# Antibody Fv mutants against KaiB domain-containing protein

The target, KaiB domain-containing protein: MWELRLYVAGPTPKCLRAFSNLKKICESHLACGYRIEIVDLLENPQLARADQIIAIPTLVRKLPAPMRKIIGDLSNTERVLVGLDVRPVE

The starting Fv, numbered sequentially along each chain: VH: QVQLVQSGAEVKKPGASVKVSCKASGYTFTNHYLNWMRQAPGQGLEWMGWIYPKNGDTTYADKFQGRVTFTLDTSISTAYMELSRLRSDDTAVYYCARGGLFVPLVSHYWGQGTLVTVSS VL: DVVMTQSPLSLPVTLGQPASISCRSSQSVLYEGDYSALHWYLQKPGQSPQLLIYLDVVQASGVPDRFSGSGSGTDFTLKISRVEAEDVGVYYCMQTLQDPLTFGQGTKLEIK

In silico complex, binder last:
């Protein structure tokens, strides 16, 4: 089970692209199951410091451990898969 | 602790008007859309429209256009829904609900509801 | 108007067993081909609706892990992996792609 959190700051084009790309990646590569949560730092600005988010958008893999973070709009699928520690399909 | 507290139940006769208030707290009132919904007894949810407090923009569902008005008093963080020329089929629980920032029209927080009964 | 059709309308379930609720839209609710403007609410008895899932797959804050959403532009499913007593209520799907915003007719979940 993959637990993923996407940190955003409102519905900017970059943040919307990040969500769209994340959903595509999850559907094509995480078929075993995933959950996505969105944290909007404009609503909860205290979470930027608490969760150590230095840029937006940022994807955080909460599960499987250990935690991993990927910054950006997730447009490069191969880079995201490496960052999430997802093995290539064979 | 986001809260939306609505005015109390009302009993009205056909042809009258009703004005339901929705007082917001725990967030910046002007930053979020407010939706209005209703639910007739034993029935499903129906969207009536939204208002954006930052600029006062409104959208009304076609079914209610001409009978419903959304207004604001930003000094007390309160929204109002007024429905005129009431009919018996307007009997329902009326809800205000606050949208998110990332998805503005998706209601993340709901008021407790206001029962409006229209009977002769 | 986008008509949202839920099935089943009544869903008796044994505690601890899975449940699945279907929602179909009369038109695609896929925004720009990328993500679905499809959301799920639960209305517990005597309460206001509460958001469970939005954008088809995103879990709302504080919602238990046993709730999940899936689907494609017109065909959506809410799953509860193991039903608990507090899950009793009426489940609604809702679309926000086109005005008027529309809800499904509801699915009443009961414990048998």
């Amino acid at each position: 089970m993959w637990e993923l959190r996407l940190y955003v700051a409102g519905p900017t084009p970059k943040c919307l692209r990040a969500f769209s790309n994340l959903k595509k990646i999850c559907e094509s590569h995480l078929a075993c199951g995933y959950r996505i949560e969105i944290v909007d730092l404009l609503e909860n600005p205290q979470l930027a410091r608490a969760d150590q988010i230095i840029a937006i958008p940022t994807l955080v893999r909460k599960l499987p451990a250990p935690m991993r973070k990927i910054i950006g709009d997730l447009s490069n699928t191969e880079r995201v898969l490496v960052g999430l520690d997802v093995r290539p399909v064979e | 602790q986001v809260q939306l507290v609505q005015s109390g139940a009302e009993v009205k006769k056909p042809g009258a008007s009703v004005k339901v208030s929705c007082k917001a707290s725990g967030y910046t009132f002007t930053n979020h859309y407010l939706n209005w919904m209703r639910q007739a007894p034993g029935q499903g949810l129906e969207w009536m429209g939204w208002i954006y407090p930052k600029n006062g923009d409104t959208t009304y569902a076609d079914k209610f256009q001409g009978r419903v008005t959304f207004t604001l008093d930003t000094s007390i963080s309160t929204a109002y829904m007024e429905l005129s020329r009431l009919r018996s089929d307007d009997t329902a629980v009326y809800y205000c609900a606050r949208g998110g920032l990332f998805v503005p029209l998706v209601s993340h927080y709901w008021g407790q509801g206001t029962l409006v009964t229209v009977s002769s | 108007d986008v008509v949202m059709t839920q099935s089943p309308l009544s869903l008796p379930v044994t505690l601890g067993q899975p449940a699945s609720i279907s929602c179909r839209s009369s038109q695609s609710v896929l925004y720009e081909g990328d993500y679905s403007a499809l959301h799920w609410y639960l209305q517990k008895p005597g309460q206001s609706p509460q958001l469970l899932i939005y954008l088809d797959v995103v879990q709302a804050s504080g919602v238990p892990d046993r709730f999940s959403g899936s689907g494609s532009g017109t065909d959506f499913t809410l799953k509860i992996s193991r039903v608990e007593a507090e899950d009793v209520g009426v489940y609604y799907c809702m679309q926000t792609l086109q005005d008027p915003l529309t809800f499904g007719q509801g699915t009443k979940l009961e414990i048998k």

All structures and binding outcomes here are computed predictions, and none comes from an experiment.

## Light-chain L55Q

Light-chain Leu55, in CDR-L2, rests against Phe19 on a target helix. For L55Q against this target, the prediction is strongly unfavorable, and the starting Fv remains the parent sequence. The mutant cannot be placed reliably on the target, so its contacts are unknown. A polar amide is probably a poor substitute for leucine against an aromatic ring.

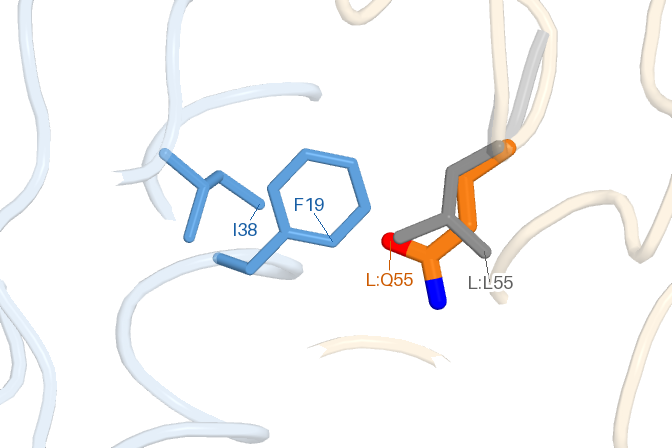
Light-chain L55Q laid onto the parent's pose, with the old side chain in gray, the new one in orange, and target Phe19 and Ile38 in blue. The close-ups each come from a single predicted structure, whose polar contacts are dashed; the description keeps to bonds found in a majority of the models.

## Light-chain G33D

Light-chain Gly33, in CDR-L1, has no persistent contact with the target. In terms of predicted binding, G33D is an improvement over the parent sequence, and it is carried forward. Asp33 only grazes target Lys24, but light-chain Asp34 gains a backbone hydrogen bond to target Ser20, and light-chain Val57 now meets target Phe19. Replacing a flexible glycine may help by settling the loop.

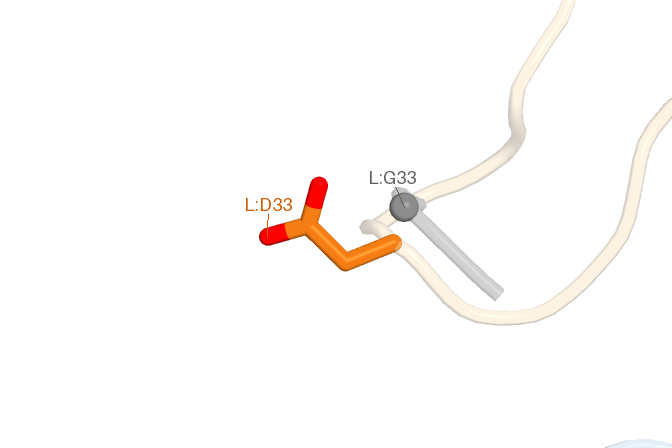
Light-chain G33D, with no target residue near enough to be drawn.

## Light-chain V57I

Light-chain Val57, in CDR-L2, lies against target Phe19 and Lys23. Carrying V57I, the binder is essentially unchanged in predicted binding, and the parent sequence keeps valine. Isoleucine retains both contacts and also reaches target Ile36. However, light-chain Tyr35 loses touch with target Leu16, and light-chain Asp56 loses its salt bridge to target Lys23, so gains and losses may cancel.

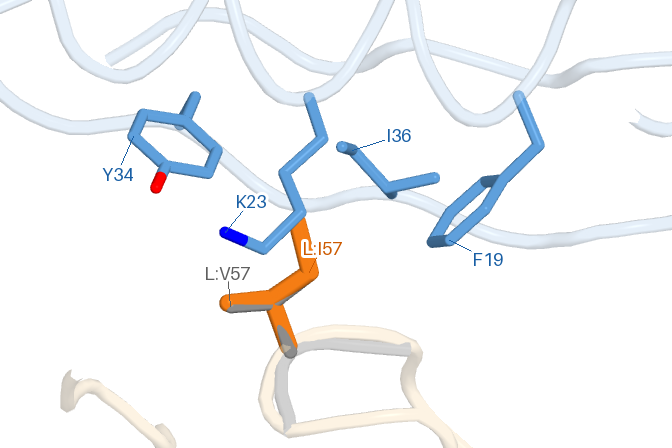
Light-chain V57I with target Phe19, Lys23, Tyr34 and Ile36.

## Heavy-chain L101Y

Heavy-chain Leu101, in CDR-H3, sits against target Asp40, Leu42 and Glu43. The predicted affinity of L101Y is compromised relative to the parent sequence, so leucine stays. Tyrosine touches the same residues, and the contacts alone do not explain the drop. Its larger, flatter side chain may fit this surface less well.

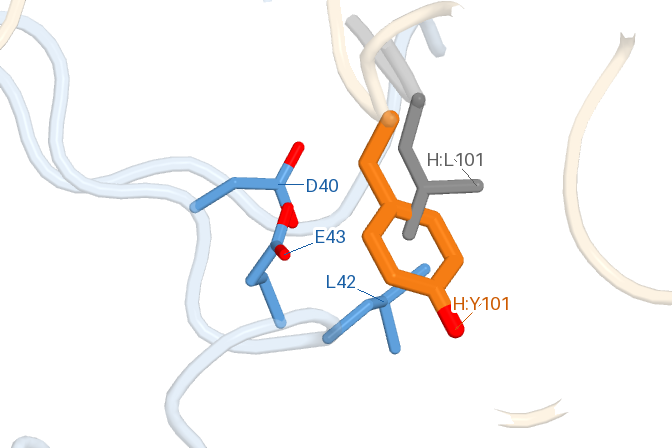
Heavy-chain L101Y with target Asp40, Leu42 and Glu43.

## Light-chain Y54R

Light-chain Tyr54, a framework residue just before CDR-L2, makes only glancing contact with target Ile38. The computed effect of Y54R on binding is strongly negative, and the mutation is dropped. No dependable bound structure emerges. So slight a contact hardly accounts for the loss, which suggests that the ring supports the neighboring binding loops in a way that a flexible, charged arginine cannot.

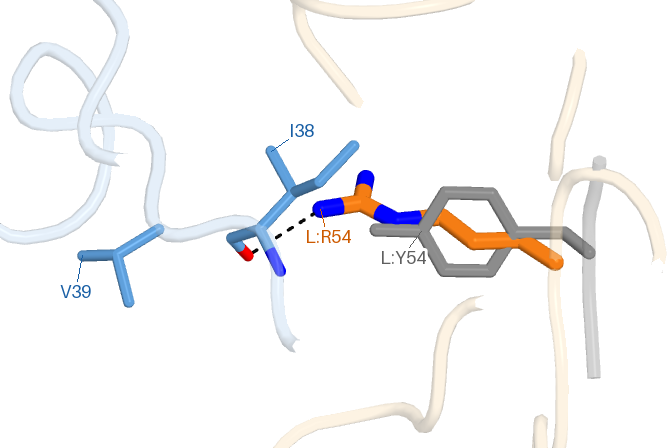
Light-chain Y54R with target Ile38 and Val39.

## Heavy-chain L101D

This mutant puts aspartate in place of heavy-chain Leu101, which contacts target Asp40, Leu42 and Glu43. The L101D change seems to hurt predicted binding badly, and the parent sequence stands. The mutant's position on the target is uncertain. A likely reason is that aspartate gives up nonpolar contact with Leu42 while bringing a negative charge next to the target's Asp40 and Glu43.

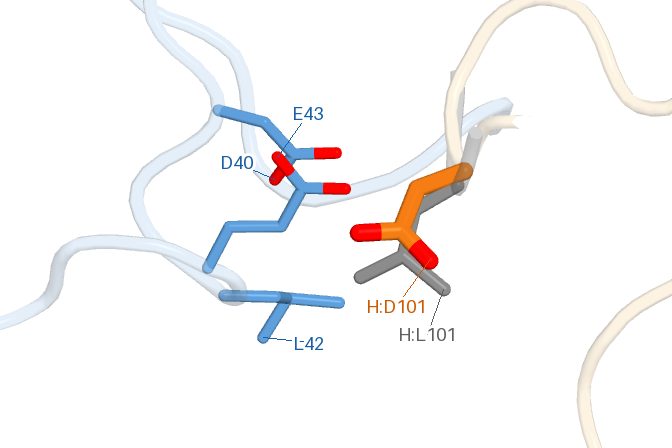
Heavy-chain L101D with target Asp40, Leu42 and Glu43.

## Light-chain Y54S

Here serine replaces light-chain Tyr54, the framework residue that brushes target Ile38. For Y54S against this target, the prediction is unfavorable, and tyrosine is retained. Ser54 makes no lasting target contact. Elsewhere, heavy-chain Leu101 loses contact with target Asp40, and light-chain Asp56 no longer sits near the like charge of target Glu27. These indirect changes, along with the arginine result, fit a supporting role for the tyrosine ring.

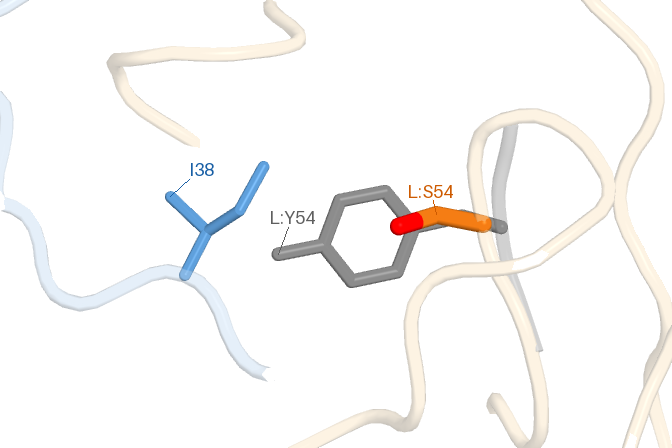
Light-chain Y54S with target Ile38.

## Light-chain Y35F

Light-chain Tyr35, in CDR-L1, leans on target Leu16 and Phe19, and Y35F removes only its hydroxyl. In terms of modelled binding, this is a step backward from the parent sequence, and it is not kept. The ring holds both contacts, but light-chain Asp34 loses its backbone hydrogen bond to target Ser20, and heavy-chain Leu101 parts from target Asp40. The hydroxyl may help position CDR-L1, although it shows no hydrogen bond of its own to the target.

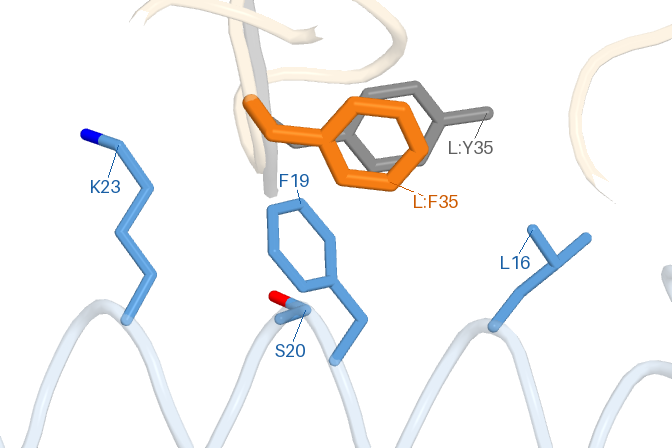
Light-chain Y35F with target Leu16, Phe19, Ser20 and Lys23.

## Heavy-chain F102W

Heavy-chain Phe102, in CDR-H3, nestles among target Val8, Gly10, Pro11, Cys15, Leu16, Phe19 and Ile38, and makes a backbone hydrogen bond to target Asp40. Carrying F102W, the binder is predicted to be severely impaired in binding relative to the parent sequence, so phenylalanine stays. The mutant has no well-defined binding mode. This largely nonpolar pocket probably fits a phenyl ring closely and lacks room for an indole.

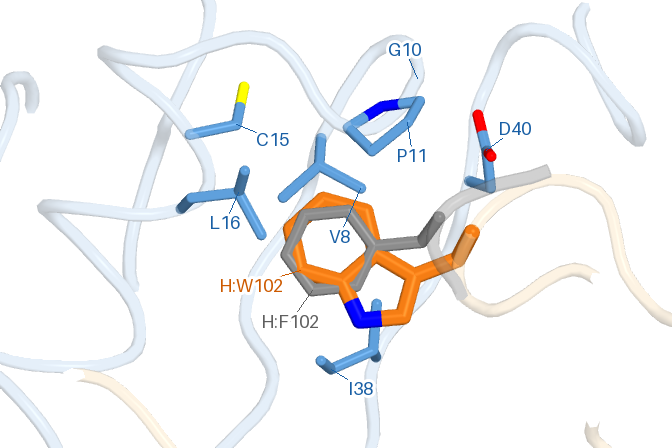
Heavy-chain F102W with target Val8, Gly10, Pro11, Cys15, Leu16, Ile38 and Asp40.

## Light-chain V58H

Light-chain Val58, in CDR-L2, touches both Phe19 on the target helix and Ile36, Glu37 and Ile38 on a target strand. The expected affinity of V58H is heavily compromised, and the parent sequence is unchanged. The modelled complex is too uncertain to give new contacts. Histidine is larger and more polar than valine, and likely fits poorly where helix and strand meet.

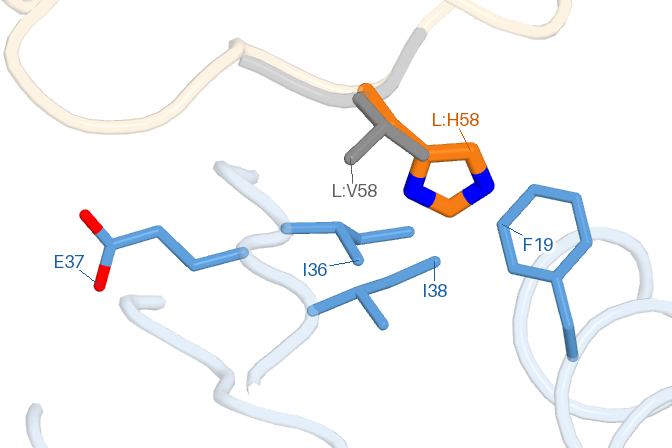
Light-chain V58H laid onto the parent's pose, with target Phe19, Ile36, Glu37 and Ile38.

## Heavy-chain R98M

Heavy-chain Arg98, at the base of CDR-H3, forms a salt bridge with target Glu43. The predicted effect of R98M on binding is sharply negative, so arginine is kept. Methionine only skims Glu43. It is long and flexible like arginine but uncharged, which points to the charge pairing as the main contribution of this position.

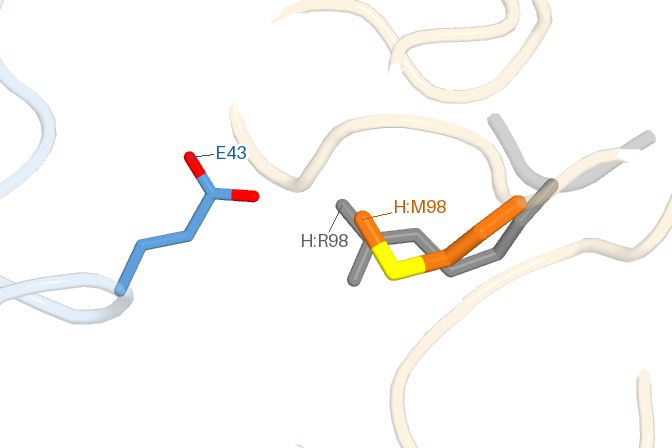
Heavy-chain R98M with target Glu43.

## Light-chain D34L

Light-chain Asp34, in CDR-L1, rests on target Ser20 and holds it through side-chain and backbone hydrogen bonds. The D34L change seems to help predicted binding greatly, and the parent sequence becomes light-chain G33D+D34L.

Leu34 keeps the backbone bond and lies against target Leu16 and Arg17. Light-chain Asp33 gains its own backbone hydrogen bond to target Ser20, while heavy-chain Leu101 loses contact with target Asp40. Covering Leu16 and the aliphatic part of Arg17 is probably worth more than the lost side-chain hydrogen bond, which has to compete with water.

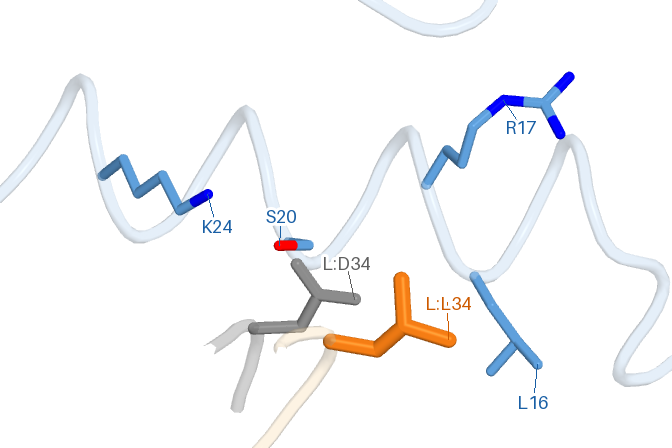
Light-chain D34L with target Leu16, Arg17, Ser20 and Lys24.

## Light-chain Q59H

Light-chain Gln59, in CDR-L2, lies against target Arg35 and shares a backbone-to-backbone hydrogen bond with target Ile36. For Q59H against this target, the prediction is favorable, and the mutation joins the parent sequence. His59 preserves both interactions, while light-chain Asp65 goes from simply touching target Arg35 to forming a salt bridge with it. The imidazole ring may help orient that arginine, though the contacts at position 59 do not themselves explain the gain.

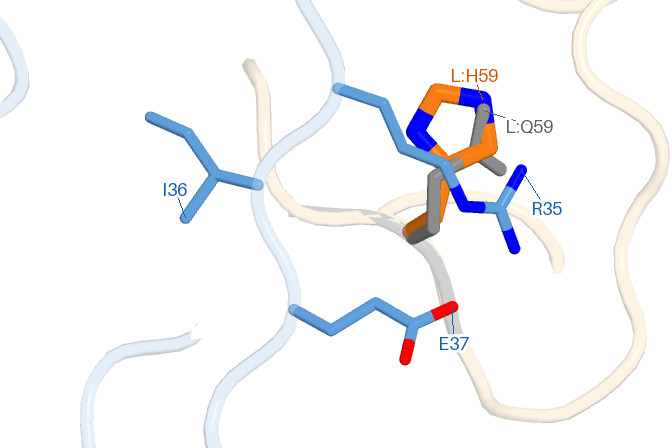
Light-chain Q59H with target Arg35, Ile36 and Glu37.

## Light-chain L34D

Light-chain Leu34 now contacts target Leu16, Arg17 and Ser20, and L34D restores aspartate with His59 present. In terms of predicted binding, this is a step backward from the parent sequence, so leucine stays. Asp34 keeps the contact and backbone bond with Ser20 but loses Leu16 and Arg17, while heavy-chain Leu101 regains target Asp40. The swap in both directions suggests that this patch of helix prefers a nonpolar partner.

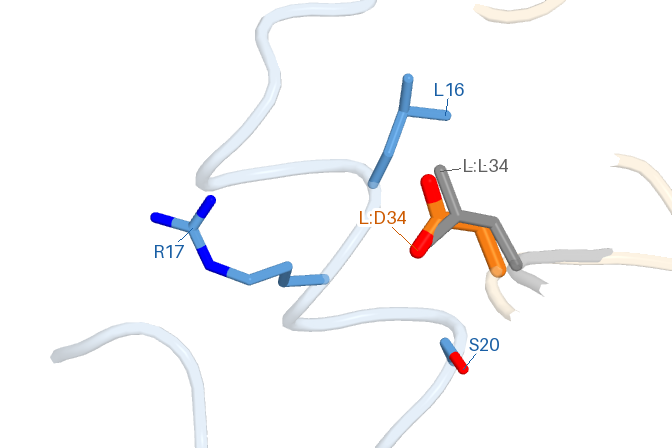
Light-chain L34D with target Leu16, Arg17 and Ser20.

## Heavy-chain Y109I

Heavy-chain Tyr109, in CDR-H3, makes no consistent contact with the target. Carrying Y109I, the binder is about level with the parent sequence in computed binding, and the mutation is not adopted. Isoleucine does not engage the target either, which probably explains why the exchange matters so little.

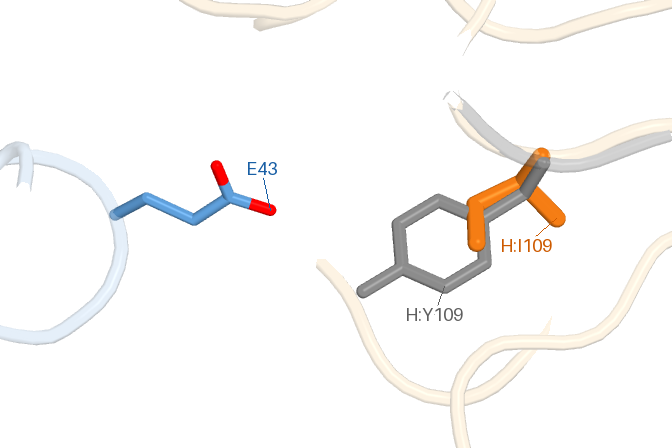
Heavy-chain Y109I with target Glu43.

## Light-chain G33D+D34L+Q59H

The best design overall carries these three light-chain mutations. It is predicted to bind far better than the starting Fv, and its interface is modelled with confidence.

Its sequence: VH: QVQLVQSGAEVKKPGASVKVSCKASGYTFTNHYLNWMRQAPGQGLEWMGWIYPKNGDTTYADKFQGRVTFTLDTSISTAYMELSRLRSDDTAVYYCARGGLFVPLVSHYWGQGTLVTVSS VL: DVVMTQSPLSLPVTLGQPASISCRSSQSVLYEDLYSALHWYLQKPGQSPQLLIYLDVVHASGVPDRFSGSGSGTDFTLKISRVEAEDVGVYYCMQTLQDPLTFGQGTKLEIK

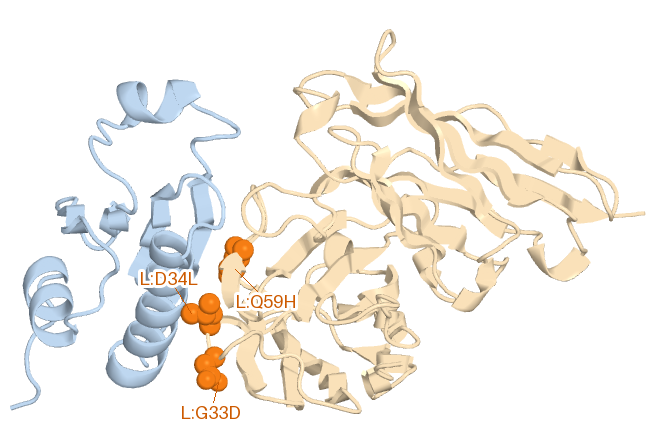
The whole final complex, with the target in pale blue, the binder in pale orange, and the side chains that differ from the start as orange spheres.

## What the predictions favor against this target

The predictions favor closely fitted nonpolar side chains around target Leu16, Phe19 and Ile38. Phenylalanine at heavy-chain 102 occupies the pocket there, with light-chain Tyr35, Leu55 and a compact Val58 alongside. Leucine at light-chain 34 extends this cover along the helix and gives the largest predicted gain. Light-chain 57 accepts valine or isoleucine.

Around that core, they favor a positive charge at heavy-chain 98 for target Glu43, and leucine at heavy-chain 101 against target Leu42. Histidine is preferred to glutamine at light-chain 59, where the backbone pairs with target Ile36. Light-chain Asp33 and Tyr54 are also favored, possibly because they hold the loops in shape. Light-chain Asp56 and Asp65 form modelled salt bridges with target Lys23 and Arg35, although no mutation tests them directly.

The changes to avoid, by these predictions, are extra bulk at heavy-chain 101 or 102, polar replacements at light-chain 55 or 58, and aspartate at heavy-chain 101 or light-chain 34. Removing the charge of heavy-chain Arg98, the ring of light-chain Tyr54 or the hydroxyl of light-chain Tyr35 is also expected to weaken binding.